# Changing an antibody against a Streptomyces acyl carrier protein

The starting design is an antibody Fv that sits on a largely helical face of a Streptomyces acyl carrier protein. Its heavy chain covers a mixed acidic and hydrophobic surface, while its light chain offers carboxylates to nearby arginines. All structures and outcomes here are computed predictions about the interface, and none is measured.

Target: MNAAEVVNTLLVQRFGVAPADITHETPLRTLRLDSLALEELRVLIEERLDIDLDEVSLTPRNTVGQLVTAVDGNVPA

Starting design: VH: EVQLVQSGAEVKKPGESLKISCKGSGYTFTDYYIGWVRQMPGKGLEWMGIISPYLSLTRYSPSFQGQVTISADKSITTAYLQWSSLKASDTAMYYCARFAIGSKDLGSPLWGQGTLVTVSS VL: DIVMTQTPLSSPVTLGQPASISCRSSQSLEDEYGNIYLSWLQQRPGQPPRLLIYEGSNRASGVPDRFSGSGAGTDFTLKISRVEAEDVGVYYCMQDLDGLYTFGGGTKVEIK

Predicted structure:
């Protein structure tokens, strides 16, 4: 499983995002992901990938692509 | 039937503790936020805080941070609002409400019936 | 905290006539993508609040089309095209920008 697959699956399954609305340029705010939703998403990504994202800075103004890139940078090779 | 059912009215004295409940039924409890709203007698609505029951993640209004504890037990689909030491100024109606997470069900929120808390000597 | 200011505080209205309620926020409730973070609630006497309008102009499920929301930026309006007896109550605007919610002070609609 890779970072993009995990992020997209969580957005669809947990947060009710339509797959067609997900692009690399899509801001998380436009998917209605506020700071509490982002905190939950971070925890769920950490659990799915067994990684630590505590030092990753994410806000609702970040894009899906920026989130995927940040997650991917923390996945062991 | 989808509903939020709150615990019954409370009459308490200053300094006593209290925990009131909000039980969700007829839907997947962990798919939504639960928020708490205070309405003092004759006054408007005040946001107190919110919980995501799935991971028990909370946010508090600055006015209520440290004044109350919001919690949930997802195994019995119940959220709680708790005071360690009540004040007379805590006399109010307290509502729980279900709020959408992300884009899901934005137009179909759900409110509990309210719990009246009276705190007097 | 975002401050929400409603006017008027009270709106006595003749049955069948329109009502208009204004809500002003201390900062924009519209993001750079055009999303609106403003809702309208109705609280009938002795009842919990219920959602009328979300995202500035979308009617919630079961809300009659005589209710409409409009506005952008910091200025929003709820209109009732023809007030009915069941519309008596207090109306609140609410913002939900970034997980911290605030309400306006309320506008009481009553039949005169």
């Amino acid at each position: 499983m890779n970072a993009a697959e995990v992020v997209n699956t969580l957005l669809v399954q947990r947060f009710g995002v339509a797959p067609a609305d997900i692009t690399h340029e899509t801001p998380l705010r436009t998917l209605r992901l506020d700071s509490l939703a982002l905190e939950e998403l971070r925890v769920l990504i950490e659990e799915r990938l067994d990684i630590d994202l505590d030092e990753v800075s994410l806000t609702p103004r970040n894009t899906v692509g920026q989130l995927v890139t940040a997650v991917d940078g923390n996945v062991p090779a | 039937e989808v509903q939020l059912v709150q615990s019954g009215a409370e009459v308490k004295k200053p300094g006593e503790s209290l925990k009131i409940s909000c039980k969700g039924s007829g839907y997947t409890f962990t798919d939504y936020y639960i928020g708490w709203v205070r309405q003092m007698p004759g006054k408007g609505l005040e946001w107190m805080g919110i919980i995501s029951p799935y991971l028990s993640l909370t946010r508090y209004s600055p006015s209520f941070q440290g004044q109350v504890t919001i919690s949930a037990d997802k195994s019995i689909t119940t959220a709680y609002l708790q005071w360690s030491s009540l004040k007379a100024s805590d006399t109010a109606m307290y509502y729980c409400a279900r709020f959408a997470i992300g884009s899901k069900d934005l137009g179909s929120p759900l409110w509990g019936q309210g719990t009246l808390v009276t705190v007097s000597s | 905290d975002i401050v929400m200011t409603q006017t008027p505080l009270s709106s006595p209205v003749t049955l069948g006539q329109p009502a208009s309620i204004s809500c002003r926020s201390s900062q924009s409730l519209e993001d750079e993508y055009g999303n609106i973070y403003l809702s309208w609630l109705q609280q009938r006497p002795g009842q919990p609040p219920r959602l009328l309008i979300y995202e500035g102009s979308n009617r919630a499920s079961g809300v009659p089309d005589r209710f409409s929301g409009s506005g952008a930026g910091t200025d929003f309006t709820l209109k009732i095209s023809r007030v009915e007896a069941e519309d008596v109550g207090v109306y609140y605007c609410m913002q939900d920008l970034d997980g911290l919610y605030t309400f306006g002070g309320g506008t009481k609609v009553e039949i005169k």

Numbering is sequential along each chain. Heavy Tyr54, Leu55 and Leu57 lie along the target helix bearing Glu40, Val43 and Leu44. Heavy Ser103 pairs backbones with target Phe15, and light Asp96 and Asp98 form salt bridges with target Arg32 and Arg29, respectively. Each variant is compared with the parent sequence, the best design so far.

## Heavy Y54W, L55Y and L57N

Do these changes damage predicted binding? They do; it suffers badly.

Heavy Trp54 keeps the tyrosine's contacts with target Arg14 and Leu44. Heavy Tyr55 gains a hydrogen bond to target Glu47 but leaves Glu40, and heavy Asn57 trades target Glu39 and Glu40 for Leu36. Losing the leucines' coverage may outweigh the new bond.

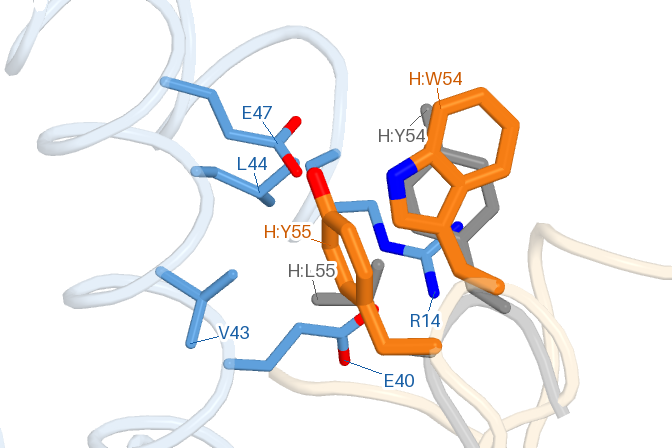
Heavy L55Y and Y54W, old side chains gray and new ones orange, appear with target Arg14, Glu40, Leu44 and Glu47 in blue. Dashes in these pictures mark polar contacts in a single prediction; the text follows the consensus of the predictions, so the two can differ.

## Heavy Y33W and light D98E

Which direction does predicted binding move with this pair? Downward.

Heavy Trp33 hydrogen bonds to target Glu40, giving up the tyrosine's bonds to target Asp34 and the Ala37 backbone. Light Glu98 loses the aspartate's links to target Arg29 and Ser35. Either loss could matter.

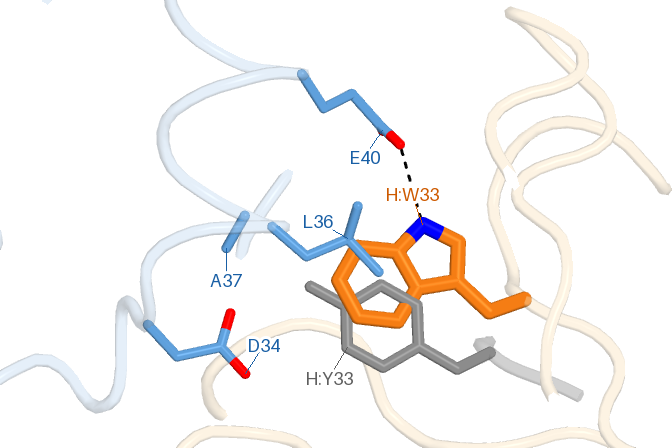
Heavy Y33W is shown with target Asp34, Leu36, Ala37 and Glu40.

## Heavy D31Y and S103M, light D98E

If we introduce these changes, does predicted binding go down? No, it goes up, and this variant becomes the parent sequence.

Heavy Met103 keeps the backbone bond to target Phe15 and replaces serine's hydrogen bond to target Leu31 with packing against Leu31 and Arg32, plausibly a good use of a flexible, nonpolar chain. Heavy Tyr31 rests against target Arg14 in place of a salt bridge, while light Glu98 this time holds target Arg29. No single change can claim the gain.

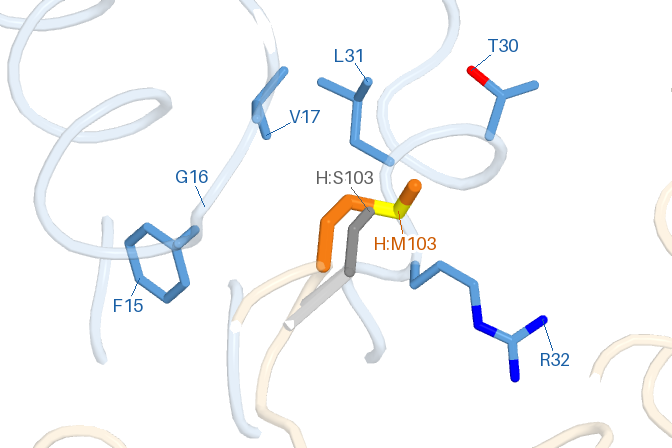
Heavy S103M is shown with target Phe15, Leu31 and Arg32.

## Heavy I101N, light Y33K and L100T

How would binding shift if the antibody took on this set? It is predicted to strengthen, and all three changes carry forward.

Heavy Asn101 stays against target Phe15 and exchanges contact with Ala37 for a hydrogen bond to Glu40, so an amide may suit this boundary between ring and charge. Light Lys33 keeps only target Thr30 among the tyrosine's partners. Light position 100 has no lasting target contact before or after.

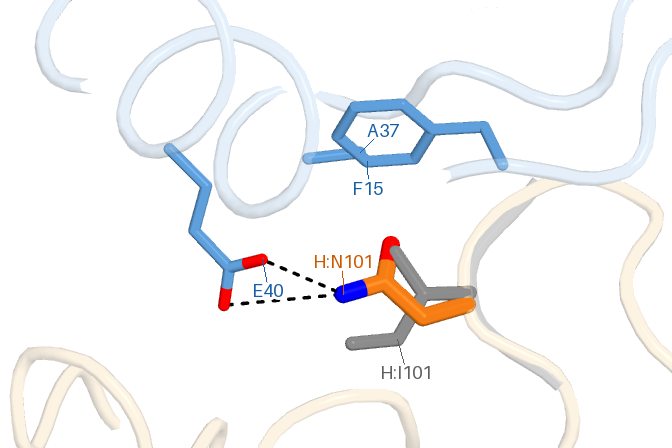
Heavy I101N is shown with target Phe15, Ala37 and Glu40.

## Heavy Y33R and P109Q

Is predicted binding worse or better with this pair? Better, and both join the parent sequence.

Heavy Arg33 replaces the tyrosine's hydrogen bonds and packing with a salt bridge to target Asp34. Charge pairing is a plausible cause, although heavy position 109, which engages the target in neither form, could act indirectly.

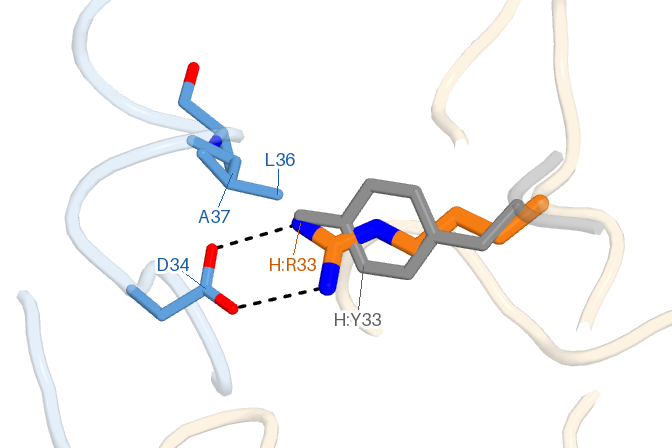
Heavy Y33R is shown with target Asp34, Leu36 and Ala37.

## Heavy Y31D, N101V and M103E

Do these changes disrupt the modelled association? Yes, they weaken it.

Heavy Asp31 regains its salt bridge to target Arg14, but heavy Val101 cannot supply the amide's bond to target Glu40. Heavy Glu103 keeps methionine's contacts while bringing negative charge near target Asp21, which may repel it.

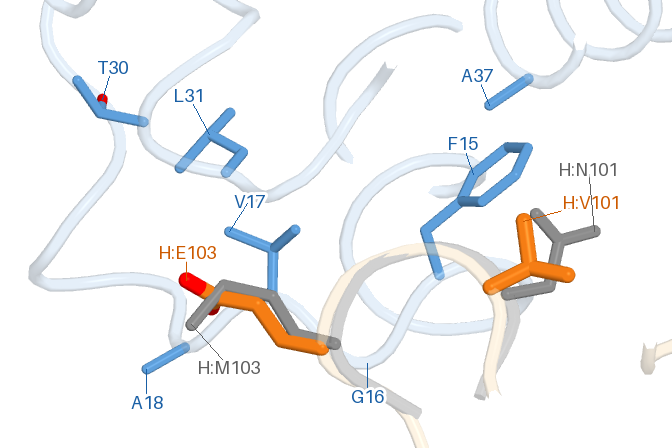
Heavy M103E and N101V are shown with target Phe15, Leu31 and Ala37.

## Heavy L55V and G102L, light D96E

Does this combination harm predicted binding? It does, severely.

Heavy Val55 exchanges target Glu39 for Leu44, and light Glu96 loses the salt bridge to target Arg32 despite keeping its charge. Heavy Leu102 presses on target Phe15, which glycine only grazes. The added bulk may shift neighbouring loops, since heavy Tyr54 also leaves target Glu40 and Val43.

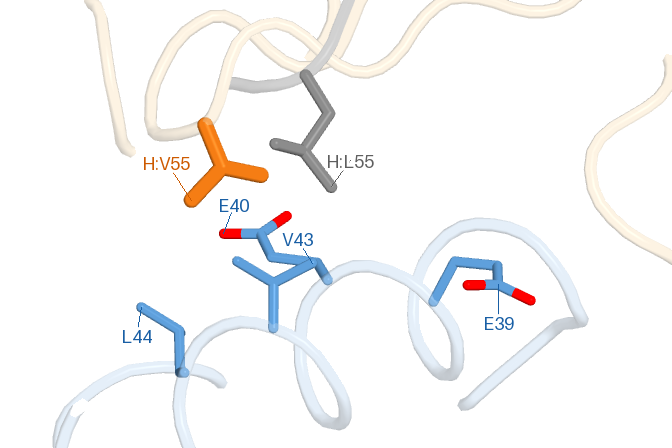
Heavy L55V is shown with target Glu39, Glu40, Val43 and Leu44.

## Heavy Y54I and L57I

Which way does computed binding move with two isoleucines? Downward.

Heavy Ile54 touches target Arg14 and Glu40 but lacks the tyrosine's reach to Val43, Leu44 and Glu47. Heavy Ile57 keeps the leucine's partners and adds target Glu40, making the missing ring and hydroxyl the likelier cause.

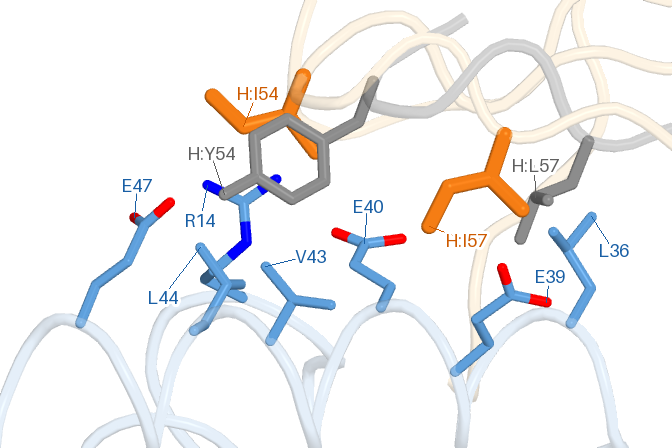
Heavy Y54I and L57I are shown with target Leu36, Glu40, Val43 and Glu47.

## Heavy R33W and light K33D

If we make this pair of changes, does predicted binding fall? Yes, it drops sharply.

Heavy Trp33 covers target Asp34, Leu36 and Ala37 and hydrogen bonds to Glu40, but the salt bridge is gone. Light Asp33 stays on target Thr30 and adds a hydrogen bond. Both changes remove positive charge facing an acidic protein, which extra contact apparently cannot repay.

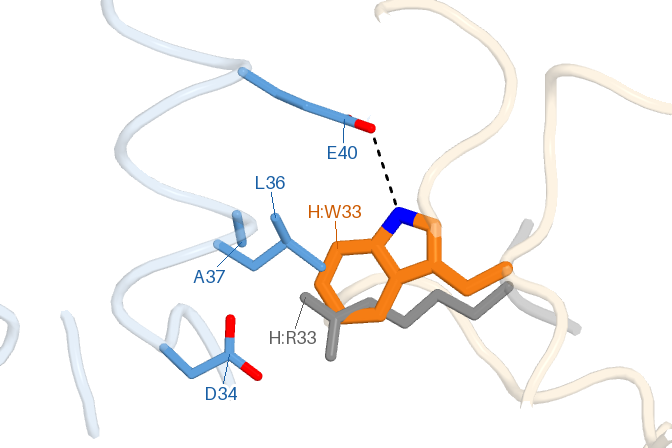
Heavy R33W is shown with target Asp34, Leu36, Ala37 and Glu40.

## Heavy Y54T, light Y37W and D96W

How would binding respond to these changes? It is expected to weaken greatly.

Heavy Thr54 hydrogen bonds to target Arg14 and Glu40 but abandons hydrophobic Val43 and Leu44. Both light tryptophans lie against target Arg32, yet neither replaces the charge of light Asp96. Lost packing and lost charge pairing may both contribute.

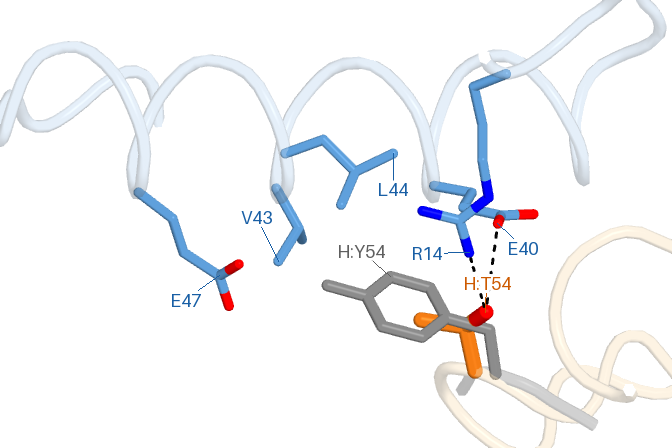
Heavy Y54T is shown with target Arg14, Glu40, Val43 and Leu44.

## Heavy Y54W, L55V and G102Y

Is modelled binding worse or better with this set? Much worse.

Heavy Trp54 keeps target Leu44 but trades Glu40, Val43 and Glu47 for Arg14, and heavy Val55 again leaves target Glu39. Heavy Tyr102 reaches target Arg14 and Phe15 while heavy Asn101 loses target Phe15 and Glu40, suggesting that the new ring displaces its neighbour.

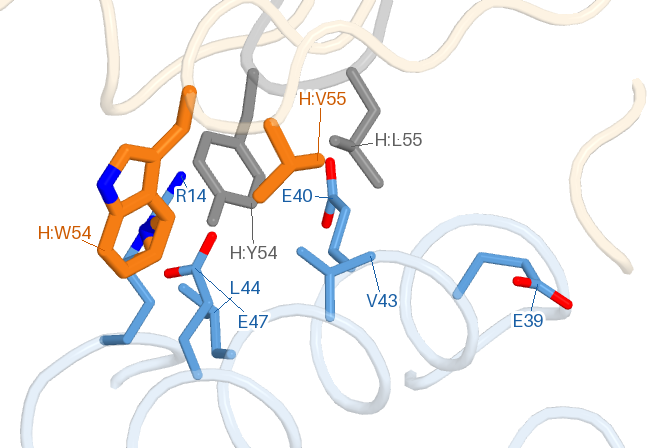
Heavy Y54W and L55V are shown with target Arg14, Glu39, Val43 and Leu44.

## Heavy Y54W and G102W, light K33R

Do these larger side chains disrupt the predicted association? Yes, severely.

Heavy Trp54 retains the tyrosine's packing but not its bond to target Glu47, while light Arg33 adds a salt bridge to target Asp21. Heavy Trp102 meets target Arg14 and Phe15, and heavy Asn101 again loses its hold, consistent with crowding.

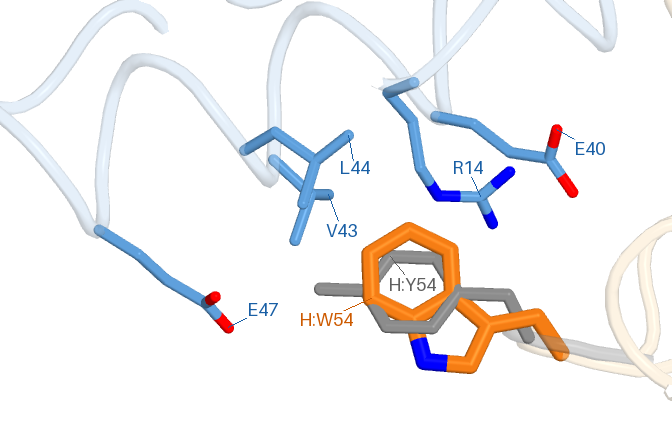
Heavy Y54W is shown with target Glu40, Val43, Leu44 and Glu47.

## Heavy L57I and M103L, light K33F

Do these nonpolar replacements damage computed binding? They do, by a wide margin.

Heavy Ile57 adds target Glu40, heavy Leu103 adds target Val17, and light Phe33 adds target Pro27 and Arg29. These local gains do not explain the result. The lysine's lost charge may matter, as may heavy Tyr54 slipping off target Glu40 and Val43.

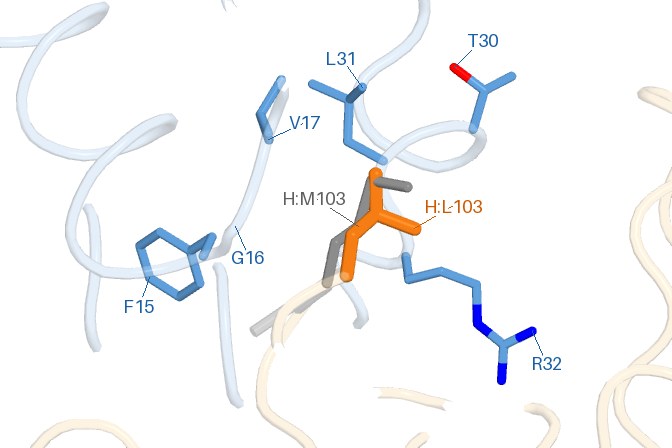
Heavy M103L is shown with target Phe15, Val17, Leu31 and Arg32.

## Heavy T30Q and G102T, light D31L

Where does predicted binding go with this combination? Steeply downward.

Heavy Gln30 loses the backbone bond to target Arg14, while light Leu31 adds contact with target Arg29. Heavy Thr102 settles against target Phe15 as heavy Asn101 leaves it, hinting that even a small branched side chain crowds this loop.

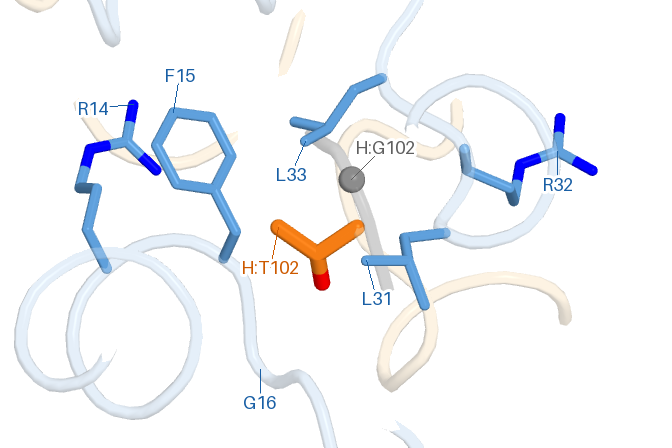
Heavy G102T is shown with target Phe15, Leu31, Arg32 and Leu33.

## Heavy Y31F and L55H, light E55R

If we introduce this set, does modelled binding decline? Yes, it drops.

Heavy Phe31 stays against target Arg14. Heavy His55 leaves target Glu39 and Glu40 and bonds to Glu47, while heavy Tyr54 loses its own bond there, so the neighbours may compete. Light Arg55 loses the glutamate's faint contact with target Arg32, possibly through repulsion.

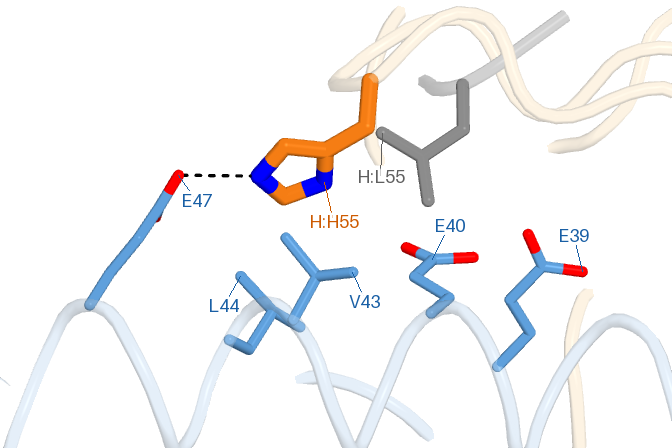
Heavy L55H is shown with target Glu39, Glu40, Val43 and Glu47.

## Heavy R59V and G102M

Does this pair disturb the predicted association? Yes, it weakens.

Heavy Val59 keeps target Leu36 but loses arginine's salt bridge to Asp34 and hydrogen bond to Ser35. Heavy Met102 leans on target Phe15 while heavy Asn101 and Met103 lose their links to it. Either disturbance could explain the decline.

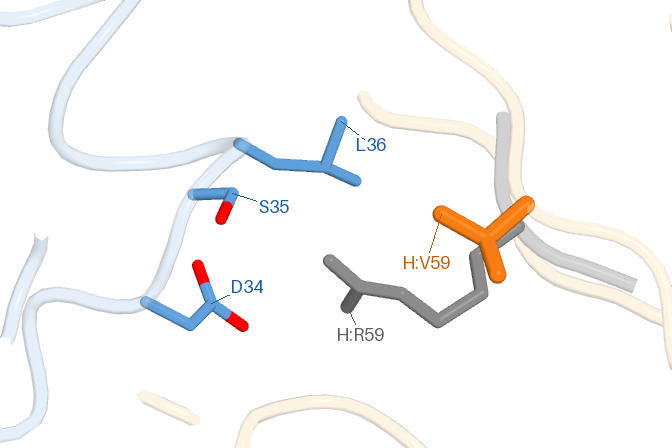
Heavy R59V is shown with target Asp34, Ser35 and Leu36.

## The resulting design and what the target asks of it

The best design carries heavy D31Y, Y33R, I101N, S103M and P109Q with light Y33K, D98E and L100T. Its predicted binding is far better than the start's, and its interface is modelled with confidence.

Final design: VH: EVQLVQSGAEVKKPGESLKISCKGSGYTFTYYRIGWVRQMPGKGLEWMGIISPYLSLTRYSPSFQGQVTISADKSITTAYLQWSSLKASDTAMYYCARFANGMKDLGSQLWGQGTLVTVSS VL: DIVMTQTPLSSPVTLGQPASISCRSSQSLEDEKGNIYLSWLQQRPGQPPRLLIYEGSNRASGVPDRFSGSGAGTDFTLKISRVEAEDVGVYYCMQDLEGTYTFGGGTKVEIK

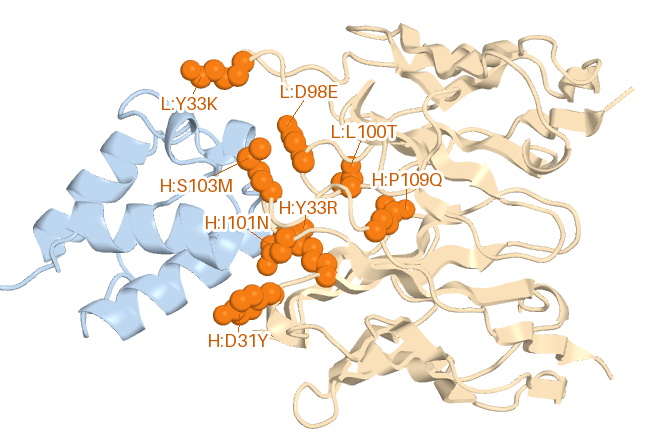
The whole complex shows the target in pale blue and the antibody in pale orange, with changed side chains as orange spheres.

Because the changes come in groups, preferences at single positions are inferences. The predictions favor matched charges: arginines at heavy 33 and 59 for target Asp34, aspartate at light 96 for target Arg32, and glutamate at light 32 for target Arg29. Along the target helix, they favor heavy Tyr54, whose ring covers target Val43 and Leu44 while its hydroxyl reaches Glu47, beside heavy Leu55 and Leu57.

Around target Phe15, they favor an amide at heavy 101 that also bonds to target Glu40, glycine at heavy 102, and flexible, nonpolar methionine at heavy 103 with its backbone pairing intact. They argue against a side chain at heavy 102, tryptophan at heavy 33 or 54, and negative charge near target Asp21. A new contact appears to be worth little when it dislodges those around it.